A binder for this site on an AP2 domain-containing protein from Micromonospora faced a mixed surface: exposed strands bearing both positive and negative side chains, beside a partly hydrophobic helix. Burying such a surface means replacing the water around its charges and backbone with suitable partners. The binder was an antibody Fv, numbered here sequentially along each chain.

Target: MRIERHWWNGDRSLRGRRDVYIRTDGQRWEVEAQTGGIAGRSKLHPCPGRASAEILADAWRGGRPEWREVVA

Starting Fv: VH: EVQLVESGGGLVQPGGSLRLSCAASGFTIEDYYIHWVRQAPGKGLEWVAYIDTEIGLISYADSVKGRFTISADTSKNTAYLQMNSLRAEDTAVYYCARGIAERVGGKTRHTLSSMAYWGQGTLVTVSS VL: DIQMTQSPSSLSASVGDRVTITCRASQSISDYLAWYQQKPGKAPKLLIYSADNLQSGVPSRFSGSRSGTDFTLTISSLQPEDFATYYCQQGSSSRRTFGQGTKVEIK

Co-folded model of the target and the binder:
């Protein structure tokens, strides 16, 4: 599944890094919350569509302004 | 060892209240959805609610919305179900349950859609 | 909510039979479907997650498949310990829903 949107919290420490992804293959949508970077742990939530995924991804960022979107 | 233990069930009159507990061990409840699922005597499974304690995401079945409150105390690694305005149709065995974790591409993925670990259940009887 | 229609409601089968249970979702749920086995007086046991992934410790005679919104649990050769009630469960929406169950009984 491809990355549709990606944010990270700007914390460069190994344990403090948090990432949120919206992923899709065009039919399925998922939000992934990642703790500790690529080698860390992930929590995955399937979503029925883009709108639901964007709401959940915002909730998982806690509405905090310090999150940075990663542009592909 | 992953373990979930429910407690707090019992006999209560209609309109009454009970609080169920789900004590977790062998994992940290912040990392998973914790679900409550109930089963009335001789009937099928009915999902009740889940909580994600990391972000405070909560969902309820329509049959309990406004009457039941799911919560957690992460310092005790315990989830709760506060049941108010109880009705006869709330009579059931109440289970708590947790999702699965799987390895994908060299990392651990905590799947939120399935319930791999279940407690033994606690009986709630609502009767006059 | 997403309705899960399970069929049949019950069936009778003999040891060694191939058993097929189906579950239909009222809308697309992708592959976010699980199958559970439950015996009287016990908690449910996860058999299959994500439509076709066998849970650890579950015998290989159990398998799951998907075609669109139709999902199938297959027991290739029924064993005495497989007489139980089976439930499907969707995990695609913010709410979870179960099918009504299929009781598998000895013939």
């Amino acid at each position: 599944m491809r990355i549709e949107r990606h944010w990270w919290n700007g914390d460069r420490s190994l344990r403090g890094r948090r990432d949120v992804y919206i992923r899709t293959d065009g039919q399925r949508w998922e939000v992934e919350a990642q703790t500790g970077g690529i080698a860390g742990r992930s929590k995955l939530h399937p979503c029925p569509g883009r709108a639901s995924a964007e709401i959940l991804a915002d909730a998982w960022r806690g509405g905090r302004p310090e999150w940075r979107e990663v542009v592909a | 060892e992953v373990q979930l233990v429910e407690s707090g069930g019992g006999l209560v009159q209609p309109g009454g209240s009970l609080r169920l507990s789900c004590a977790a061990s062998g994992f940290t409840i912040e990392d998973y959805y914790i679900h409550w699922v109930r089963q009335a005597p001789g009937k099928g499974l009915e999902w009740v609610a889940y909580i994600d304690t990391e972000i405070g995401l909560i969902s309820y079945a329509d049959s309990v919305k406004g009457r039941f409150t799911i919560s957690a105390d992460t310092s005790k690694n315990t989830a709760y179900l506060q049941m108010n305005s109880l009705r006869a149709e709330d009579t059931a065995v109440y289970y708590c349950a947790r999702g699965i974790a799987e390895r994908v591409g060299g990392k651990t993925r905590h799947t939120l859609s399935s319930m791999a670990y279940w407690g033994q259940g606690t009986l709630v009887t609502v009767s006059s | 909510d997403i309705q899960m229609t399970q069929s049949p409601s019950s069936l009778s089968a003999s040891v060694g039979d191939r058993v097929t249970i189906t579950c239909r979702a009222s809308q697309s749920i992708s592959d976010y479907l699980a199958w559970y086995q439950q015996k009287p007086g016990k908690a449910p046991k996860l058999l299959i997650y994500s439509a076709d992934n066998l849970q650890s410790g579950v015998p290989s005679r159990f398998s799951g498949s998907r075609s669109g919104t139709d999902f199938t649990l297959t027991i290739s050769s029924l064993q005495p310990e497989d007489f139980a009630t089976y439930y499907c469960q969707q995990g695609s929406s913010s709410r979870r829903t179960f099918g009504q169950g299929t009781k598998v009984e000895i013939k």

All structures, and all judgments of whether binding rose, fell or held, were computed rather than measured. Each mutant was made from, and compared with, the best design so far, called the reference.

## Mutant 1

Heavy-chain Asp52 to Ser was paired with heavy-chain Ser113 to Tyr. The aspartate had formed a salt bridge with target Lys43, while the serine grazed target Pro46. The mutations were expected to lower affinity and were discarded. No reliable pose emerged, so lost charge pairing and added bulk were only possible causes.

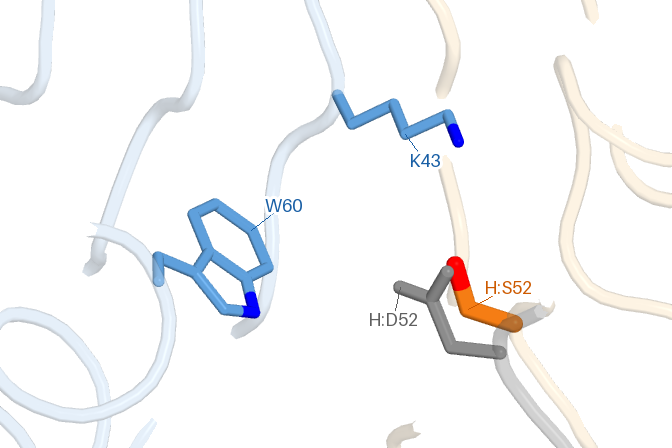
Heavy-chain Asp52 to Ser near target Lys43 and Trp60, with the old side chain gray, the new one orange and target residues blue. Only one of the repeated predictions is pictured each time, with dashes for its possible hydrogen bonds; a bond that most other predictions lack is treated as absent in the text.

## Mutant 2

Heavy-chain Thr108 to Asn accompanied light-chain Asp31 to Gln. The threonine had paired backbones with target Ser42, and the aspartate had bridged to target Arg28. The predicted result was parity, and the reference stayed. Asn108 kept the backbone pairing and added a hydrogen bond to Ser42, while Gln31 scarcely reached Arg28. That salt bridge was apparently dispensable, or its loss was offset.

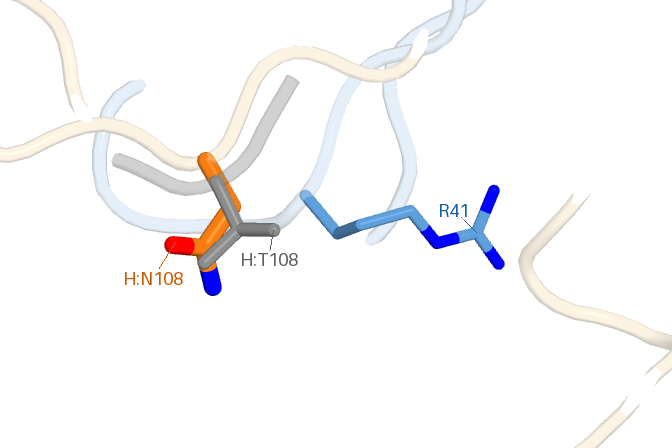
Heavy-chain Thr108 to Asn beside target Arg41.

## Mutant 3

Heavy-chain His110 to Val joined light-chain Ser30 to Tyr. The histidine had paired backbones with target Ser42 and Leu44, and the serine had rested on target Arg28. Predicted binding rose, making this the reference. Val110 kept the pairing and packed against target Arg41 and Lys43. Tyr30 covered target Gln27 and Arg28 and hydrogen-bonded to the Gln27 backbone. Either could have helped: valine favors strand geometry, and long polar side chains offer hydrocarbon stems to pack against.

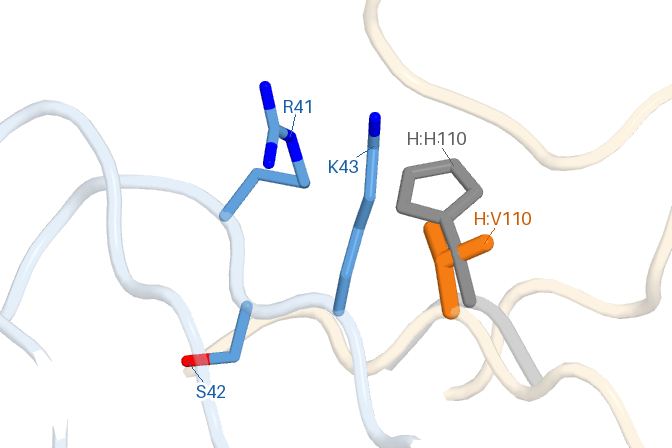
Heavy-chain His110 to Val with target Arg41, Ser42 and Lys43.

## Mutant 4

The heavy-chain mutations were Tyr32 to Ile, Tyr50 to His and Ile55 to Phe. The old residues had, respectively, brushed target Lys43, packed on target His45 and packed on target Trp60. This was probably a weaker binder by prediction, and was dropped. Ile32 remained marginal and His50 lost contact. Phe55 additionally reached target Arg18 and Ala33, but heavy-chain Asp52 and Glu54 lost their packing on Trp60, suggesting that the ring displaced its neighbors.

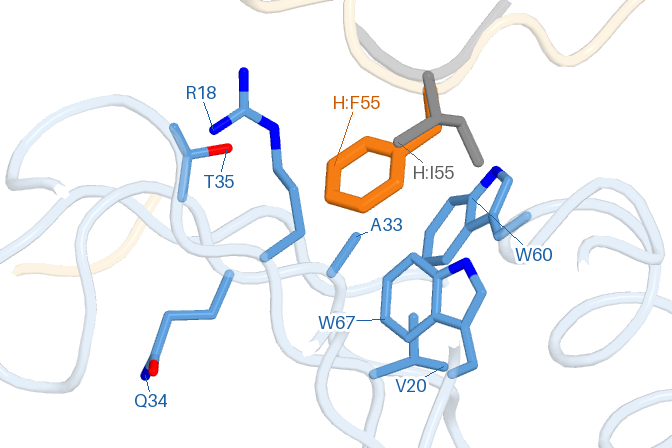
Heavy-chain Ile55 to Phe near target Arg18, Ala33 and Trp60, with the old binder laid onto the new pose.

## Mutant 5

Heavy-chain Tyr32 to Ile returned with heavy-chain Arg109 to Tyr, whose arginine had lain against target Leu44. The model showed parity in affinity, and neither was kept. Ile32 still only brushed target Lys43, while Tyr109 covered target Ser42 and Leu44. Position 109 seemed not to require a charge.

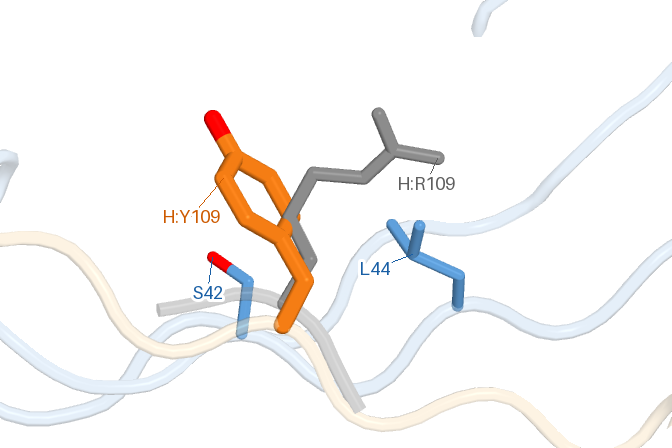
Heavy-chain Arg109 to Tyr beside target Ser42 and Leu44.

## Mutant 6

The heavy chain received Asp31 to Tyr, Arg109 to Lys and Val110 to Ser. On the target, the aspartate had bridged to Arg41, the arginine had touched Leu44, and the valine had packed on Arg41 and Lys43. Predicted affinity was lost, so the reference stood. Tyr31 offered packing in place of the salt bridge, Lys109 touched target Ser42 and Leu44, and Ser110 retained only backbone bonds. Weaker engagement of the basic side chains was a plausible cause.

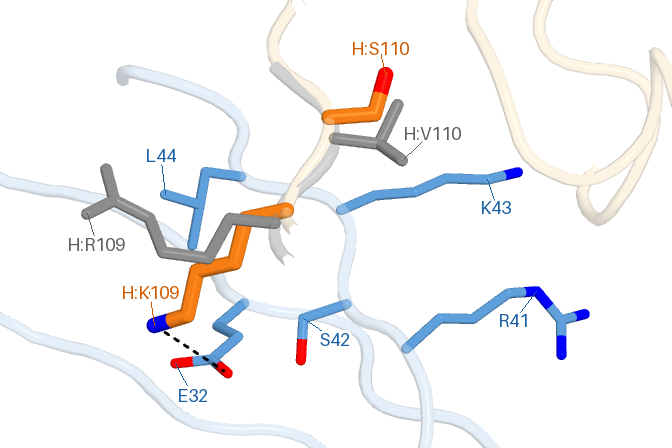
Heavy-chain Val110 to Ser and Arg109 to Lys along target Arg41 to Leu44.

## Mutant 7

Heavy-chain Asp31 to Thr, Glu54 to Phe and Arg109 to Ala came together. Both acids had bridged to target Arg41, Glu54 had also engaged target Lys43 and Trp60, and the arginine had touched target Leu44. The set was expected to lower affinity sharply and was rejected. No dependable pose was found, though stripping acids from a basic patch offered a likely explanation.

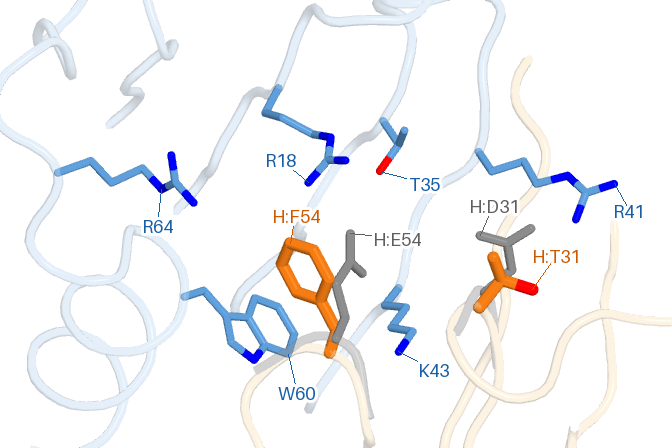
Heavy-chain Glu54 to Phe and Asp31 to Thr near target Arg41, Lys43 and Trp60.

## Mutant 8

Heavy-chain Asp52 to Thr was combined with heavy-chain Leu112 to Phe. The aspartate had engaged target Lys43 and Trp60; the leucine had paired backbones with target Leu44 and packed on target His45 and Pro46. The computed result was a loss, and neither was retained. The pose shifted: Thr52 lost contact, and Phe112 lay over target Pro46, Cys47 and Pro48 without its backbone bond. The missing charge or the larger ring may have upset the strand alignment.

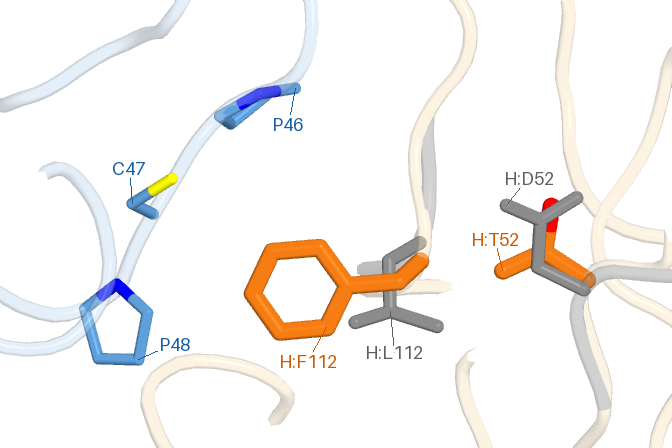
Heavy-chain Leu112 to Phe and Asp52 to Thr, with target Pro46, Cys47 and Pro48 and the old binder laid onto the new pose.

## Mutant 9

Light-chain Ser92 to Trp altered a residue that had barely reached target Pro46. Modelled binding rose, and the mutant became the reference. The indole spread across target Pro46, Cys47 and Pro48. With no other mutation present, the gain belonged to tryptophan, probably because its flat face buried the nonpolar proline rings.

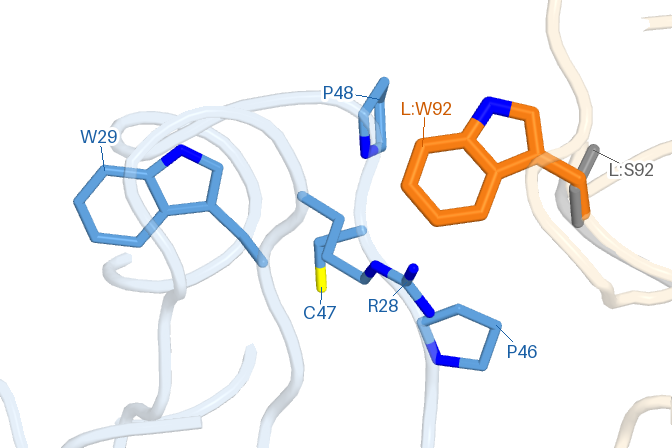
Light-chain Ser92 to Trp beside target Pro46, Cys47 and Pro48.

## Mutant 10

Heavy-chain Ile55 to Pro accompanied heavy-chain Ser113 to His. The isoleucine had packed on target Trp60, and the serine had grazed target Pro46. Prediction marked this as probably a poorer binder, and it was set aside. His113 made no lasting contact. Pro55 touched target Ala33 and Trp60, but heavy-chain Glu54 lost its salt bridges to target Arg41 and Lys43, perhaps because proline reshaped the loop.

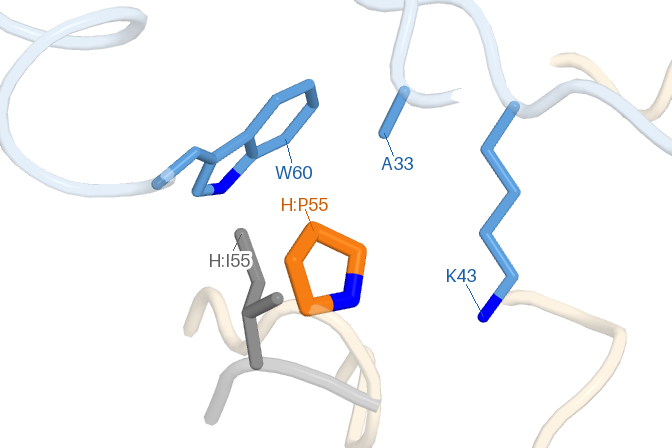
Heavy-chain Ile55 to Pro near target Ala33, Lys43 and Trp60, with the old binder laid onto the new pose.

## Mutant 11

Heavy-chain Ile100 to His joined heavy-chain Lys107 to Arg. The isoleucine had lacked stable contact, whereas the lysine had bridged to target Glu32 and touched target Ser42. The model showed a gain in affinity, and both were carried forward. His100 stayed off the target. Arg107 instead packed on target Gln34 and hydrogen-bonded to the backbone of target Gly37. Its broad guanidinium group may have suited this loop, although an indirect effect of His100 remained possible.

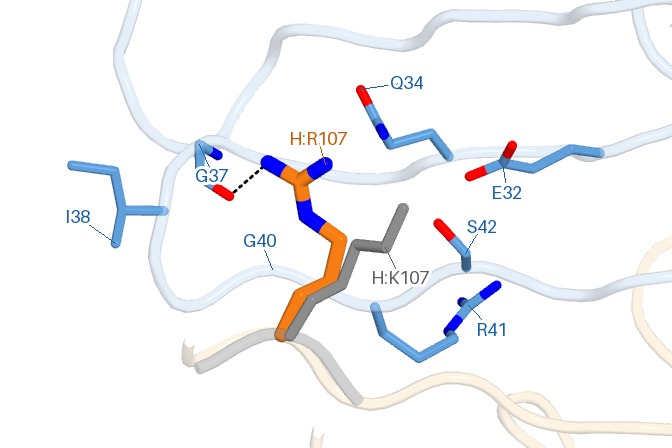
Heavy-chain Lys107 to Arg among target Glu32, Gln34, Gly37 and Ser42.

## Mutant 12

Heavy-chain Val110 to Ile was paired with light-chain Tyr32 to Phe. The valine had packed on target Arg41 and Lys43; the tyrosine had touched target Pro46 and hydrogen-bonded to target Glu30. Computed affinity was lost, and the reference remained. Ile110 reproduced valine's contacts, while Phe32 kept only the packing. The missing hydroxyl was a suspect, but mutant 5 had lost the same bond without net cost.

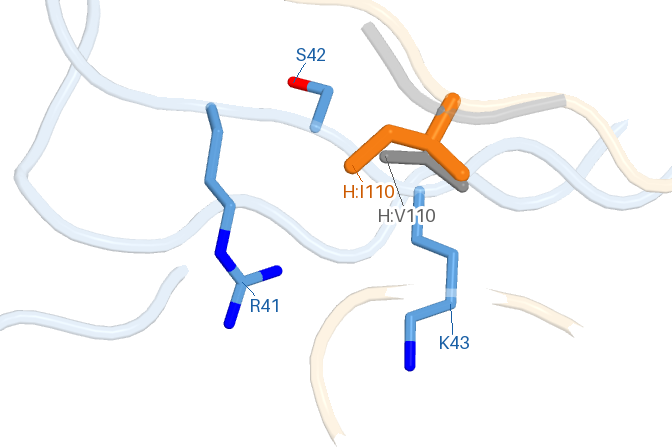
Heavy-chain Val110 to Ile with target Arg41, Ser42 and Lys43.

## Mutant 13

Heavy-chain Tyr32 to Arg came with light-chain Tyr30 to Ser. These tyrosines had, respectively, brushed target Lys43 and packed on target Arg28. The pair was expected to lower affinity and was not kept. Both contacts persisted, but light-chain Tyr32 lost its bond to target Glu30, and light-chain Trp92 left target Pro46. The ring may have steadied those neighbors, or the arginine may have been repelled by Lys43.

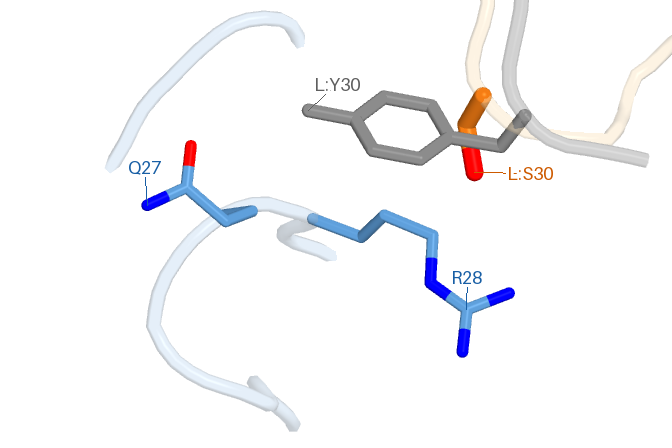
Light-chain Tyr30 to Ser beside target Gln27 and Arg28.

## Mutant 14

Heavy-chain Leu112 to Val accompanied light-chain Tyr30 to Phe. The old residues had packed on target His45 and Arg28, respectively. The predicted result was a gain, giving a new reference. Val112 kept its packing and restored the backbone bond to target Leu44, while Phe30 covered target Gln27 and Arg28. Valine's strand preference may have helped, and the ring evidently could do without its hydroxyl.

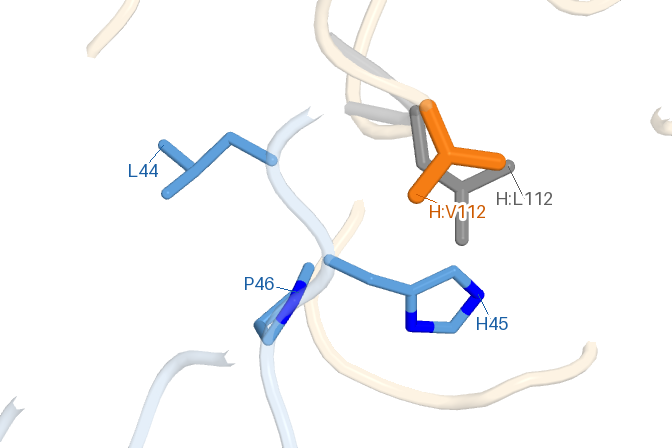
Heavy-chain Leu112 to Val along target Leu44, His45 and Pro46.

## Mutant 15

Heavy-chain Arg107 to Val joined light-chain Phe30 to Ser. In this reference, the arginine had bridged to target Glu32 and covered target Ile38 to Gly40; the ring had covered target Gln27 and Arg28. Predicted binding dropped, and both mutations were discarded. Val107 reached only Ile38 and Ser30 only Arg28, so either shortened side chain could have been responsible.

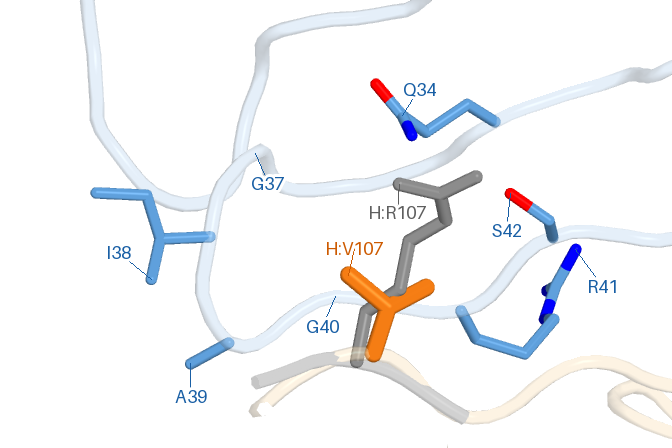
Heavy-chain Arg107 to Val near target Ile38, Ala39 and Gly40.

## Mutant 16

Heavy-chain Glu30 to Tyr was combined with light-chain Phe30 to Tyr and light-chain Arg96 to Phe. The glutamate had made a backbone hydrogen bond to target Lys43, the phenylalanine had covered target Gln27 and Arg28, and the arginine had lacked stable contact. This was predicted to be a better binder and became the reference. Contacts at all three positions were unchanged and did not explain the gain.

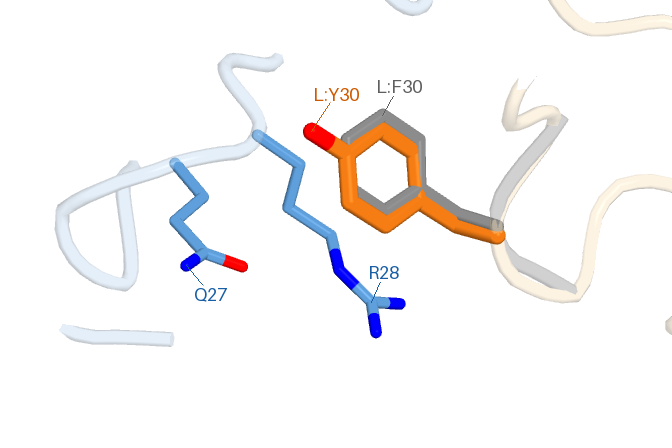
Light-chain Phe30 to Tyr beside target Gln27 and Arg28.

## Mutant 17

Heavy-chain Tyr30 to Thr accompanied heavy-chain Thr108 to Tyr. The tyrosine had hydrogen-bonded to target Lys43, and the threonine to target Gly40 and Ser42, all through backbone. The model showed parity, so the reference stayed. Those bonds survived, and Tyr108 added packing on target Arg41. Both positions probably tolerated substitution because their main chains made the bonds.

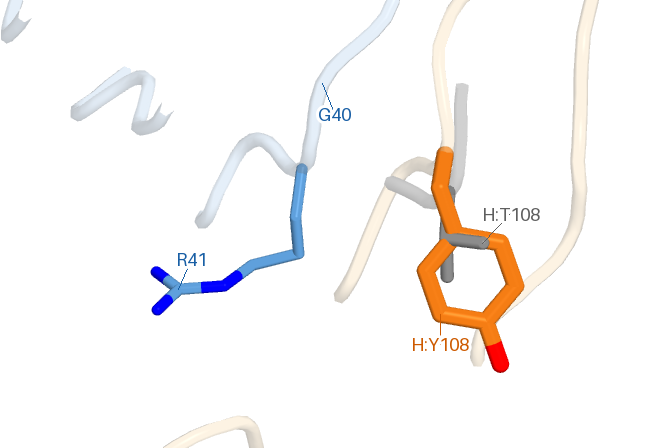
Heavy-chain Thr108 to Tyr beside target Gly40 and Arg41.

## Mutant 18

Heavy-chain Glu54 to Phe, heavy-chain Thr108 to Asn and light-chain Trp92 to Val were combined. On the target, the glutamate had engaged Arg41, Lys43 and Trp60, the threonine had paired with Gly40 and Ser42, and the tryptophan had covered Pro46 to Pro48. Much predicted affinity was lost, and the mutant was rejected. No credible pose emerged. Since Asn108 had been tolerated earlier, the missing acid and indole were the likelier causes.

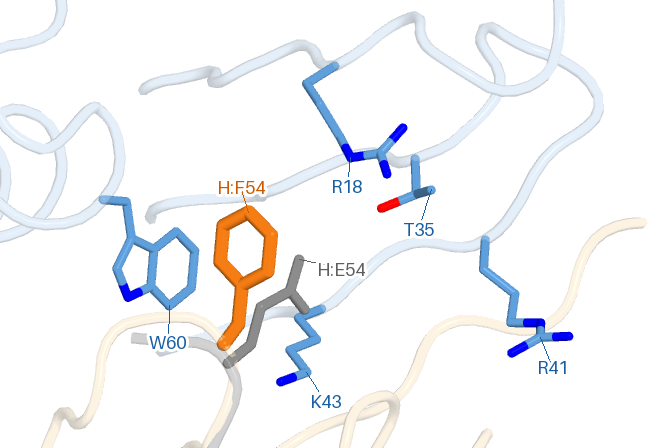
Heavy-chain Glu54 to Phe near target Arg41, Lys43 and Trp60.

## The resulting design

Mutant 16 was the overall best, with a confidently modelled interface and far better predicted binding than the starting Fv. It carried heavy-chain Tyr30, His100, Arg107, Val110 and Val112, and light-chain Tyr30, Trp92 and Phe96.

Final Fv: VH: EVQLVESGGGLVQPGGSLRLSCAASGFTIYDYYIHWVRQAPGKGLEWVAYIDTEIGLISYADSVKGRFTISADTSKNTAYLQMNSLRAEDTAVYYCARGHAERVGGRTRVTVSSMAYWGQGTLVTVSS VL: DIQMTQSPSSLSASVGDRVTITCRASQSIYDYLAWYQQKPGKAPKLLIYSADNLQSGVPSRFSGSRSGTDFTLTISSLQPEDFATYYCQQGWSSRFTFGQGTKVEIK

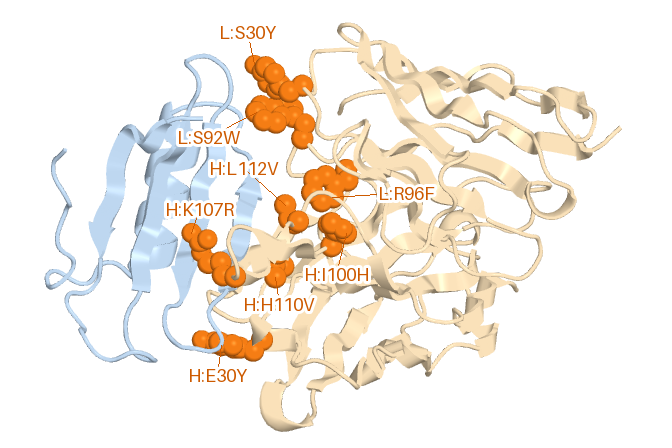
The final complex, with the target pale blue, the binder pale orange and side chains that differ from the start as orange spheres.

The predictions favored a heavy-chain CDR3 that paired backbones with target Gly40, Ser42 and Leu44, with compact valines at 110 and 112 and a long, basic arginine at 107. Heavy-chain 30, 108 and 109 allowed more variety. The basic patch at target Arg41 and Lys43 was best met by heavy-chain Asp31, Asp52 and Glu54, with heavy-chain Ile55 against target Trp60. In the light chain, the predictions favored aromatics: a ring at 30 over target Gln27 and Arg28, tyrosine at 32 by target Glu30, and tryptophan at 92 across target Pro46 to Pro48.

They disfavored removing those heavy-chain acids, shrinking those light-chain rings, and placing phenylalanine or proline at heavy-chain 55 or aromatic bulk at heavy-chain 112 and 113. These warnings came from combined mutations; only light-chain Trp92 had been tested alone.